Student: The target is the NIF system FeS cluster assembly NifU C-terminal domain-containing protein from Actinomycetes.

Target sequence: MSELVDSATVDAALLQFTEMMATDGYVLSWSLSGEAAVVVRIDATADACADCLVPKPVIEAIMASALESTPYSLDHVVLPAGGH

Starting nanobody, numbered sequentially: EVQLVESGGGLVQPGGSLRLSCAASGRTSSIYWVGWFRQAPGKGRELVASILLGSGNTYYPDSVEGRFTISRDNAKRMVYLQMNSLRAEDTAVYYCAAASGDDRYFTIQYWGQGTQVTVSS

Backbone model:
């Protein structure tokens, strides 16, 4: 099996979230935590709505479902740091 | 636009049960997530149950696990919270909240007005 990361496949699976979250002021990125395990990071810009996100487990369930059609799985989601 | 209305709150003795209802009306077809929050006086809002309307997957924090059950009836546009083994600490205003895939993904856009639950002997 190839060890190369197919970033286009992961990018495509997450595209709708990346685009929609950007309109709310969030920046989505991802990285590998293992061979095929993806960590998704959500960062807030100054335009982001404070305390507007649904709970982390909900976000994780939806993103895990989006990756089911790919060789990758969700490890976890990192939410914006609370500066307060 | 979506409107959420909670009902079923009231006064109950410790160890008792209540069932809360959340009725959704308006353009509800894109609602994919519903959660129940509660807020006691002087405290922040706390999630107590949530459900993904498509899959039926549920989430509960430890404080209510095993005592509260969320369920849905998509045809009737209803979400329910069954609360068993109630304790004084469960006294709060309970709110239904919803997220839509049409507007702001992963953000909560709609809240009900709340229904009071009081657990007292």
């Amino acid at each position: 099996m190839s060890e190369l990361v197919d970033s286009a496949t992961v990018d495509a699976a997450l595209l709708q979230f990346t685009e929609m979250m950007a309109t709310d002021g969030y920046v989505l990125s991802w990285s590998l935590s293992g061979e095929a395990a993806v960590v998704v990071r959500i960062d807030a810009t100054a335009d982001a709505c404070a305390d507007c996100l649904v709970p982390k487990p909900v976000i994780e369930a939806i993103m895990a479902s989006a990756l089911e059609s790919t060789p990758y799985s969700l490890d976890h989601v990192v939410l914006p740091a609370g500066g307060h | 636009e979506v409107q959420l209305v909670e009902s079923g709150g009231g006064l109950v003795q410790p160890g008792g049960s209540l069932r809360l209802s959340c009725a959704a009306s308006g353009r509800t077809s894109s609602i994919y997530w519903v959660g129940w929050f509660r807020q006691a006086p002087g405290k922040g809002r706390e999630l107590v149950a949530s459900i993904l309307l498509g899959s039926g997957n549920t989430y509960y924090p430890d404080s209510v696990e095993g005592r509260f059950t969320i369920s849905r009836d998509n045809a009737k546009r209803m979400v329910y919270l069954q609360m068993n083994s109630l304790r004084a600490e469960d006294t709060a205003v309970y709110y239904c909240a919803a997220a839509s895939g049409d507007d702001r993904y992963f953000t909560i856009q709609y809240w009900g007005q709340g229904t009071q639950v009081t657990v007292s002997s």

Tutor: Every structure and binding outcome here comes from computational prediction, and none is measured.

Student: The first design swaps F106Y and I108N in the binder's CDR3. What do the original residues touch?

Tutor: Phe106 sits among the target's Phe17, Met21, Val54, Ile59, Ile62 and Met63, with a backbone hydrogen bond to Val54. Ile108 touches Val54 and makes a backbone hydrogen bond to Cys52. Predicted binding is sharply reduced, and no reliable pose emerges. Both swaps add polarity to greasy surroundings, which may be the cost, but their effects can't be separated here.

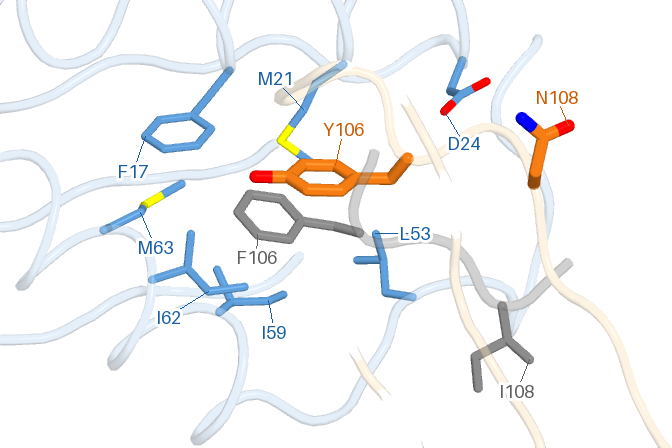
F106Y and I108N laid onto the earlier pose near Phe17, Met21, Leu53 and Ile62, with old side chains gray, new ones orange and target residues blue. Here and below, any dashes link polar atoms that lie close in one sampled model; the description keeps to bonds found in a majority of the models.

Student: What about I108N alone, replacing the isoleucine against the target's Val54?

Tutor: The modelled interaction gets much weaker, again without a dependable pose, so this swap suffices for a large loss. Asparagine can still make backbone hydrogen bonds, which suggests that the hydrophobic side chain matters.

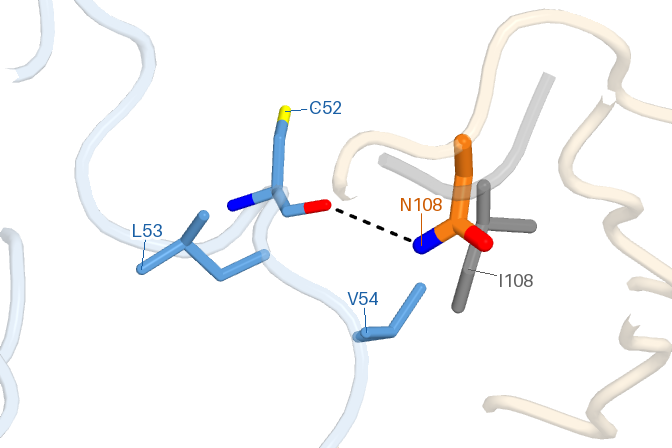
I108N with the target's Cys52, Leu53 and Val54.

Student: How does Y32F in CDR1 fare together with N57G in CDR2?

Tutor: The binder's Tyr32 rests against the target's Ile62, while its Asn57 has no consistent partner. The pair is predicted to be deleterious, and the binder's placement becomes uncertain. Either the missing hydroxyl or a more flexible CDR2 could be responsible.

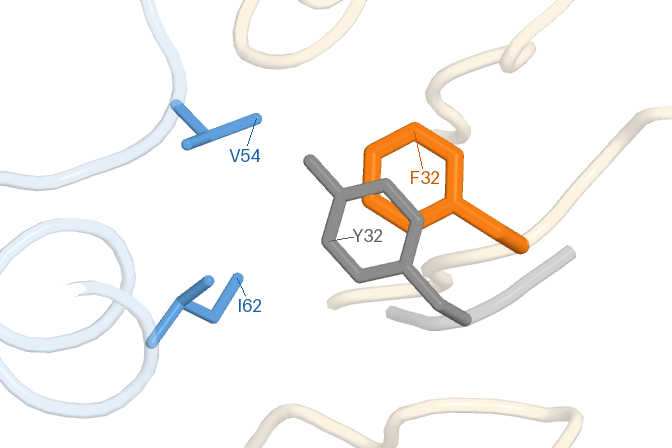
Y32F near the target's Val54 and Ile62.

Student: Suppose we combine Y32L and W33V in CDR1.

Tutor: Tyr32 meets the target's Ile62, and Trp33 covers its Val54, Pro55 and Val58. Predicted binding is reduced, with no trustworthy pose. Smaller aliphatic side chains may cover this surface less well than the rings, though I can't assign the loss to either swap.

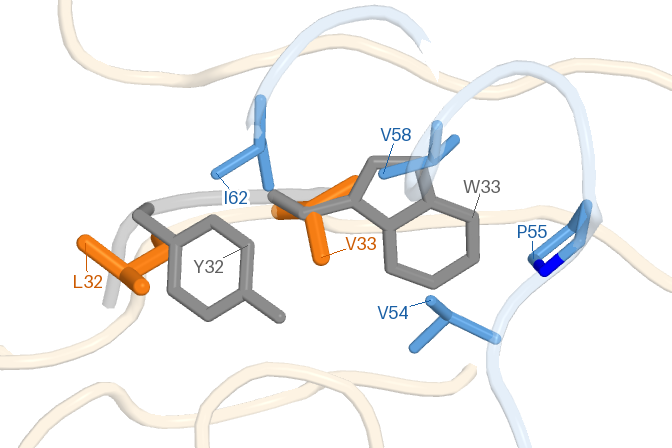
Y32L and W33V with the target's Val54, Pro55, Val58 and Ile62.

Student: What does I108T do?

Tutor: It replaces the isoleucine that touches the target's Val54 and bonds through its backbone to Cys52. The modelled interaction gets weaker and the pose is uncertain, although the loss is smaller than with asparagine. Threonine keeps isoleucine's branching and a methyl group, perhaps preserving some nonpolar contact.

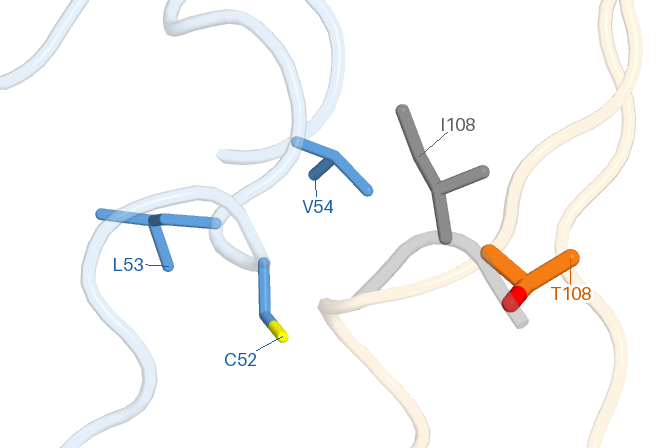
I108T beside the target's Cys52, Leu53 and Val54.

Student: And Y59L in CDR2 with A99R in CDR3?

Tutor: The binder's Tyr59 lies against the target's Pro57, and its Ala99 just grazes Val54. Together the swaps are predicted to be damaging, leaving no clear binding arrangement. Aromatic rings often stack well on proline, and arginine is bulky and charged for a spot beside valine, so either could contribute.

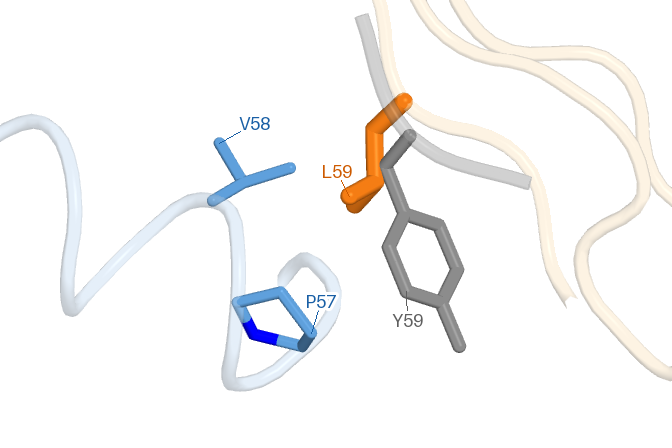
Y59L near the target's Pro57 and Val58.

Student: Take Y32I, on the tyrosine that meets the target's Ile62.

Tutor: Predicted binding is reduced, and the model can't place the binder reliably. Isoleucine is hydrophobic, so greasiness alone seems insufficient here.

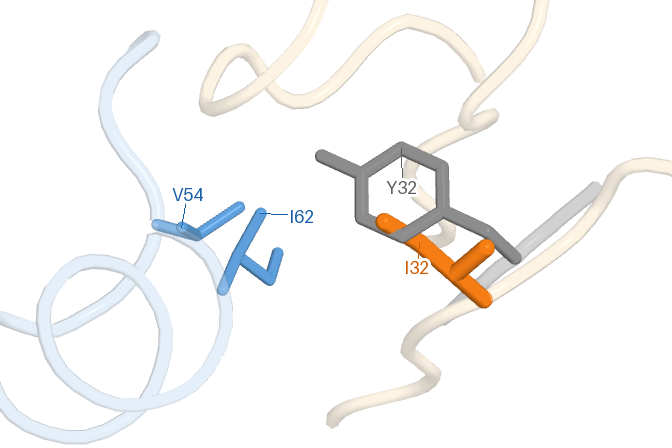
Y32I with the target's Val54 and Ile62.

Student: How does Y32L alone fare at that same Ile62 contact?

Tutor: It is predicted to be deleterious, also without a settled pose. Both aliphatic replacements may lack tyrosine's reach or its hydroxyl. Since Y32L costs something by itself, the earlier pair tells us little about W33V.

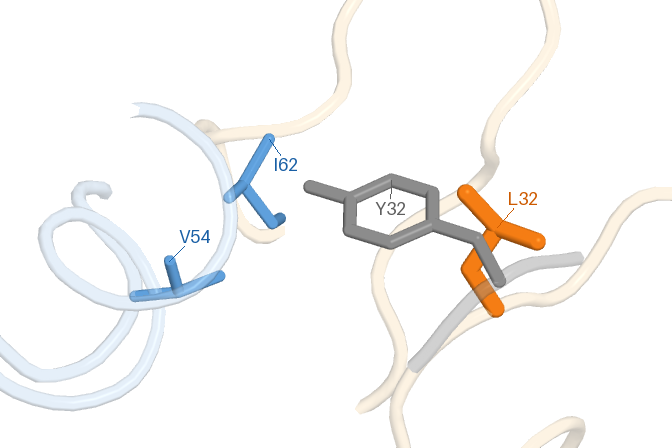
Y32L near the target's Val54 and Ile62.

Student: What happens with Y105L and F106G in CDR3?

Tutor: Tyr105 touches the target's Phe17, Met20 and Ile62, and Phe106 fills the neighbouring hydrophobic pocket between Met21, Val54 and Ile59. The modelled interaction gets weaker, and no credible pose appears. Glycine would empty that pocket and loosen the loop, a plausible cause, but the leucine's share is unknown.

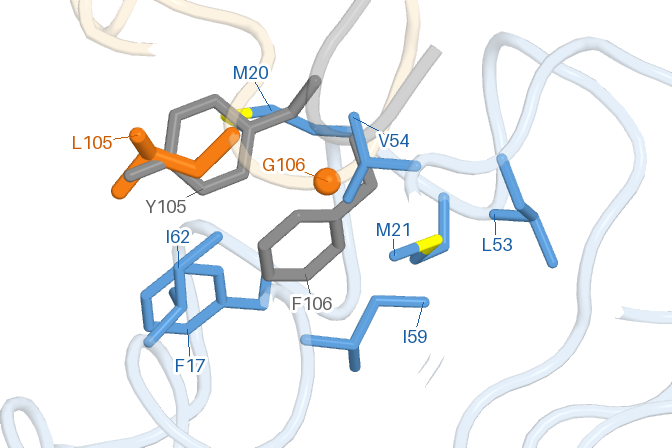
Y105L and F106G among the target's Phe17, Met20, Met21, Val54 and Ile62.

Student: What about L52F in CDR2?

Tutor: The binder's Leu52 leans on the target's Ile62. The swap is predicted to be damaging, and the binder's position is left in doubt. A rigid, larger ring may fit poorly against this helix, though there are no dependable contacts to confirm that.

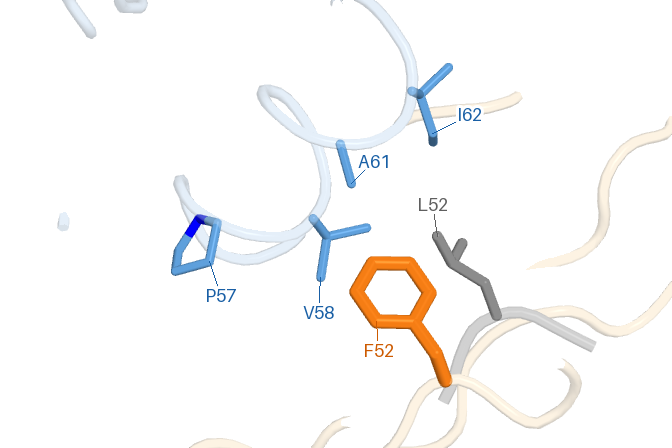
L52F with the target's Pro57, Val58, Ala61 and Ile62.

Student: R104E reverses a charge in CDR3. How does that go?

Tutor: Arg104 lies against the target's Asp24 and forms a salt bridge with it. Predicted binding is essentially unchanged. Glu104 still touches Asp24, now putting like charges close together, and the binder's Leu52 loses contact with Ile62. The salt bridge seems to contribute little, perhaps because water screens it. The starting design remains the template.

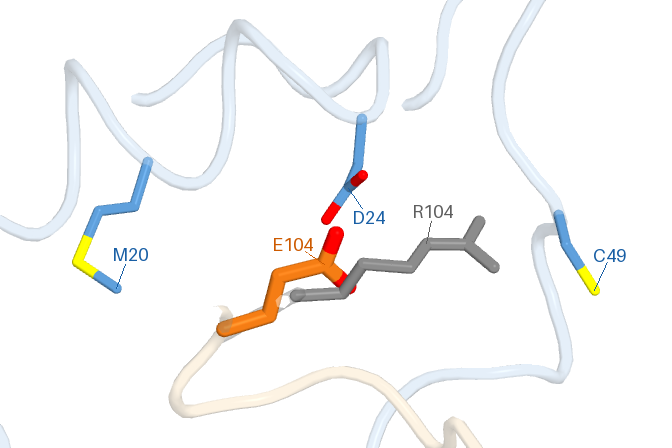
R104E near the target's Met20, Asp24 and Cys49.

Student: And I108E, at the isoleucine beside the target's Cys52 and Val54?

Tutor: That is predicted to be strongly deleterious, with no reliable pose. Burying a charge against valine is probably costly. Asparagine, threonine and glutamate all point to a need for a nonpolar side chain here.

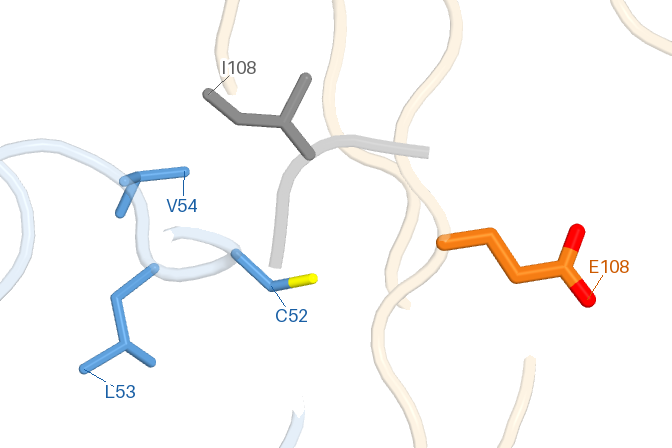
I108E laid onto the earlier pose, with the target's Cys52, Leu53 and Val54.

Student: Suppose Y32L comes with F106W.

Tutor: Tyr32 touches the target's Ile62, and Phe106 occupies the pocket lined by Phe17, Met21 and their hydrophobic neighbours. Predicted binding is reduced, and the arrangement is uncertain. Tryptophan might crowd the pocket, but Y32L alone gives a similar outcome, so we can only say that F106W doesn't rescue it.

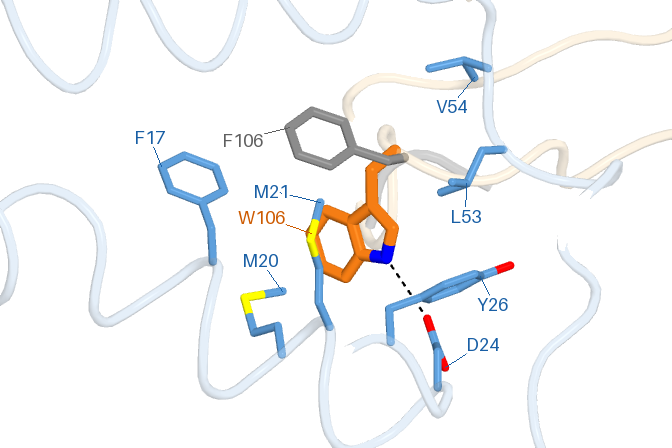
F106W among the target's Phe17, Met20, Met21, Tyr26 and Val54.

Student: What does N57R do in CDR2?

Tutor: The binder's Asn57 has no lasting contact with the target. This swap is predicted to be beneficial, and the design becomes the template. Arg57 only brushes the target's Ala61, while the binder's Leu52 loses its contact with Ile62, so the contacts don't explain the gain. A positive charge may suit this acidic target, but that is conjecture.

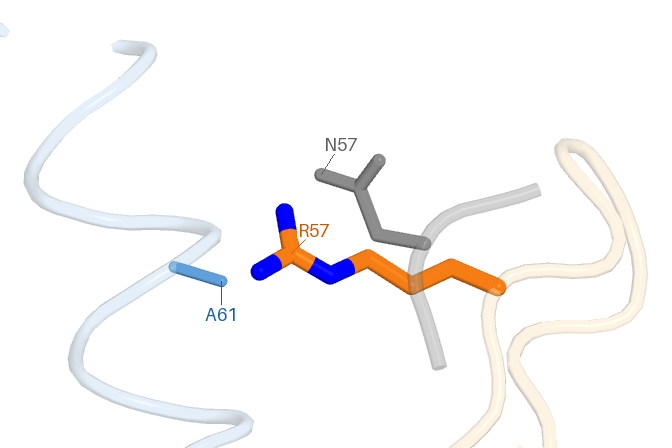
N57R beside the target's Ala61.

Student: With Arg57 in place, how does G101T in CDR3 fare?

Tutor: Gly101 makes only glancing contact with the target's Met20. The modelled interaction gets weaker. Thr101 finds no regular partner, and the binder's Tyr105 comes away from Phe17. Glycine may permit a loop shape that branched threonine disfavors.

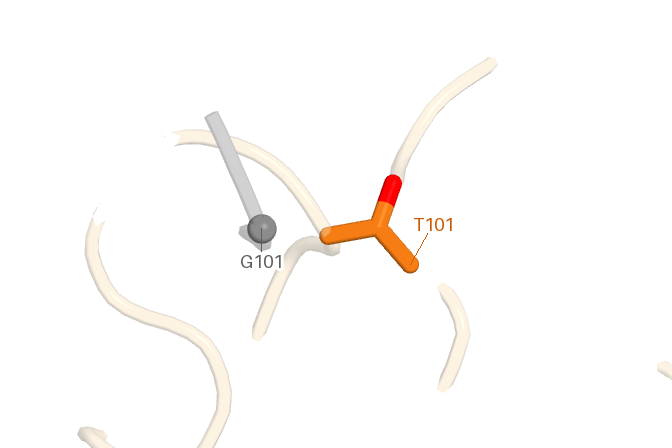
G101T, with no target residue close enough to be drawn.

Student: What about Y105I and T107I together?

Tutor: In the template, Tyr105 touches the target's Phe17, Met20 and Ile62. Thr107, which lay by Cys52 in the starting design, now touches Asp24 and hydrogen-bonds to it. Predicted binding is greatly improved, and both swaps join N57R in the template.

Ile105 keeps Met20 and Ile62 but gives up Phe17. Ile107 trades the hydrogen bond for contact with Tyr26 while staying against Asp24. Elsewhere, the binder's Tyr32 gains Val58, and its Arg104 no longer lies as snugly against Asp24. The isoleucines probably seat CDR3 better on this largely nonpolar surface, though neither can be credited alone.

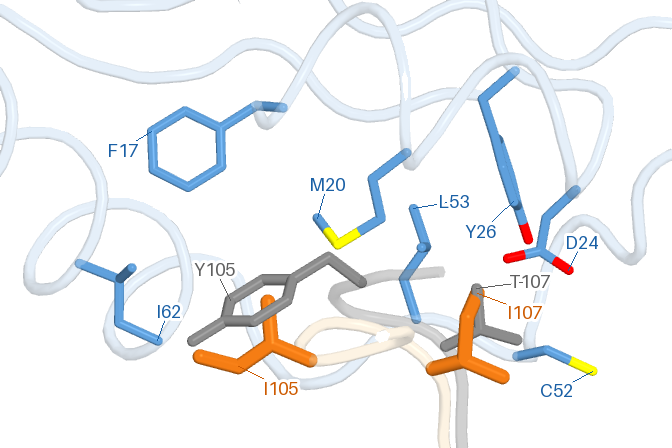
Y105I and T107I with the target's Phe17, Met20, Asp24, Tyr26 and Ile62.

Student: How does Y32F do by itself on this template?

Tutor: Tyr32 now spans the target's Val58 and Ile62. Predicted binding is greatly reduced. Phe32 retains only Ile62, and the binder's Ile105 loses its own contact with that residue. The hydroxyl therefore seems important, perhaps for positioning the loops, although no hydrogen bond from it to the target is evident.

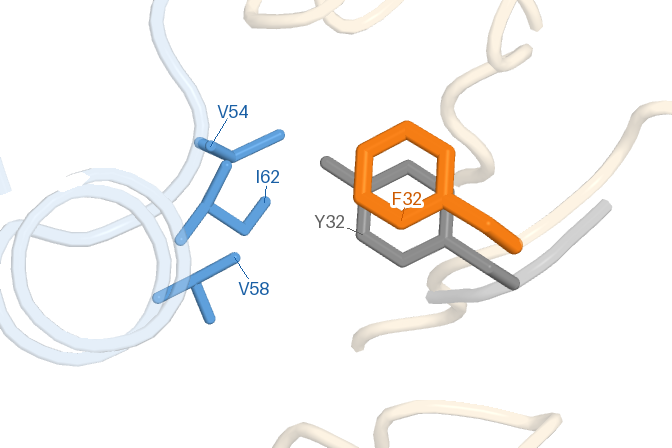
Y32F near the target's Val54, Val58 and Ile62.

Student: And Y32K, replacing the same tyrosine over Val58 and Ile62?

Tutor: It is predicted to be severely damaging. Lys32 makes no sustained contact with the target. The binder's framework Arg45 also loses a salt bridge with Asp51, and its Leu52 leaves Val58. A flexible, charged chain is probably a poor substitute for a ring on this hydrophobic helix.

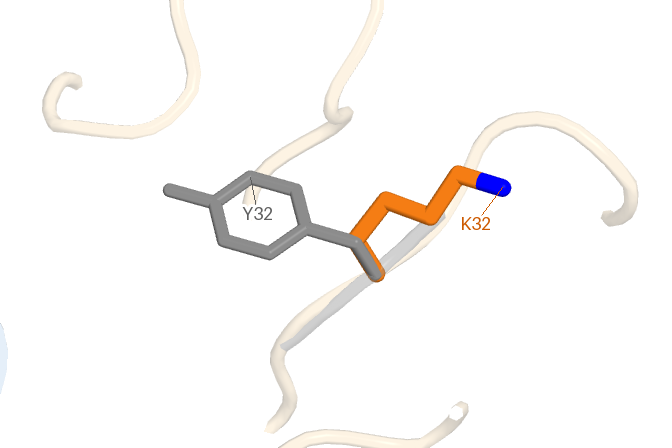
Y32K with the old binder laid onto the new pose, and no target residue close enough to be drawn.

Student: What happens with A99L in CDR3?

Tutor: Ala99 lightly touches the target's Val54. The modelled interaction gets far weaker. Leu99 makes fuller contact with Val54, but the pose shifts: the binder's Trp33 loses Val54 and Pro55, and its Tyr32 loses Val58. New contacts from Arg104 to Asp24 and Ile105 to Phe17 don't compensate, nor does a salt bridge from Arg57 to the target's Glu68. The extra bulk probably pushes CDR1 out of place, which would also fit the loss in the design containing A99R.

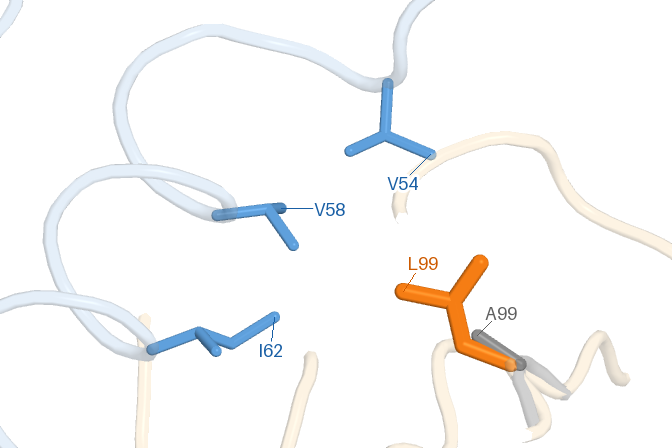
A99L with the old binder laid onto the new pose, near the target's Val54, Val58 and Ile62.

Student: Which design is best overall?

Tutor: The one carrying N57R, Y105I and T107I. Its predicted binding is greatly improved over the start, and its interface is modelled with confidence.

Final sequence: EVQLVESGGGLVQPGGSLRLSCAASGRTSSIYWVGWFRQAPGKGRELVASILLGSGRTYYPDSVEGRFTISRDNAKRMVYLQMNSLRAEDTAVYYCAAASGDDRIFIIQYWGQGTQVTVSS

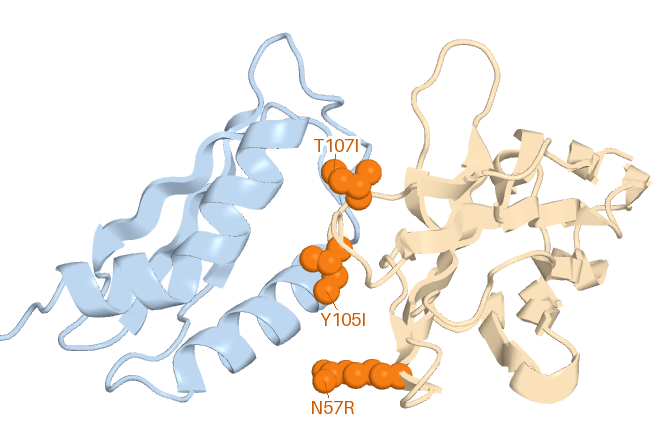
The whole final complex, with the target pale blue, the binder pale orange and the side chains that differ from the start as orange spheres.

Student: So what does this target want from a binder?

Tutor: The predictions favor a hydrophobic CDR3 with backbone hydrogen bonds from binder positions 106 and 108 to the target's Val54 and Cys52. Phe106 fills the pocket formed by Phe17, Met20, Met21, Val54, Ile59, Ile62 and Met63. Every design replacing it fares worse, though it is never swapped alone. Ile108 lies along the target's Cys52 to Val54 stretch, and isoleucines at 105 and 107 are favored as a pair, reaching Met20, Ile62 and Tyr26.

Around that core, the predictions favor tyrosine specifically at binder position 32, leucine over phenylalanine at 52, arginine over asparagine at 57, and small residues at 99 and 101. The binder's Trp33 and Tyr59 cover the target's Pro55 and Pro57, while framework Phe37, Leu47 and Arg45 reach His84 and Asp51, although their individual importance is untested. The salt bridge from Arg104 appears dispensable, at least in the starting design. The main things to avoid are polar or charged side chains at 108, replacing Tyr32, and added bulk at 99, where a gained contact comes at the expense of CDR1's predicted grip.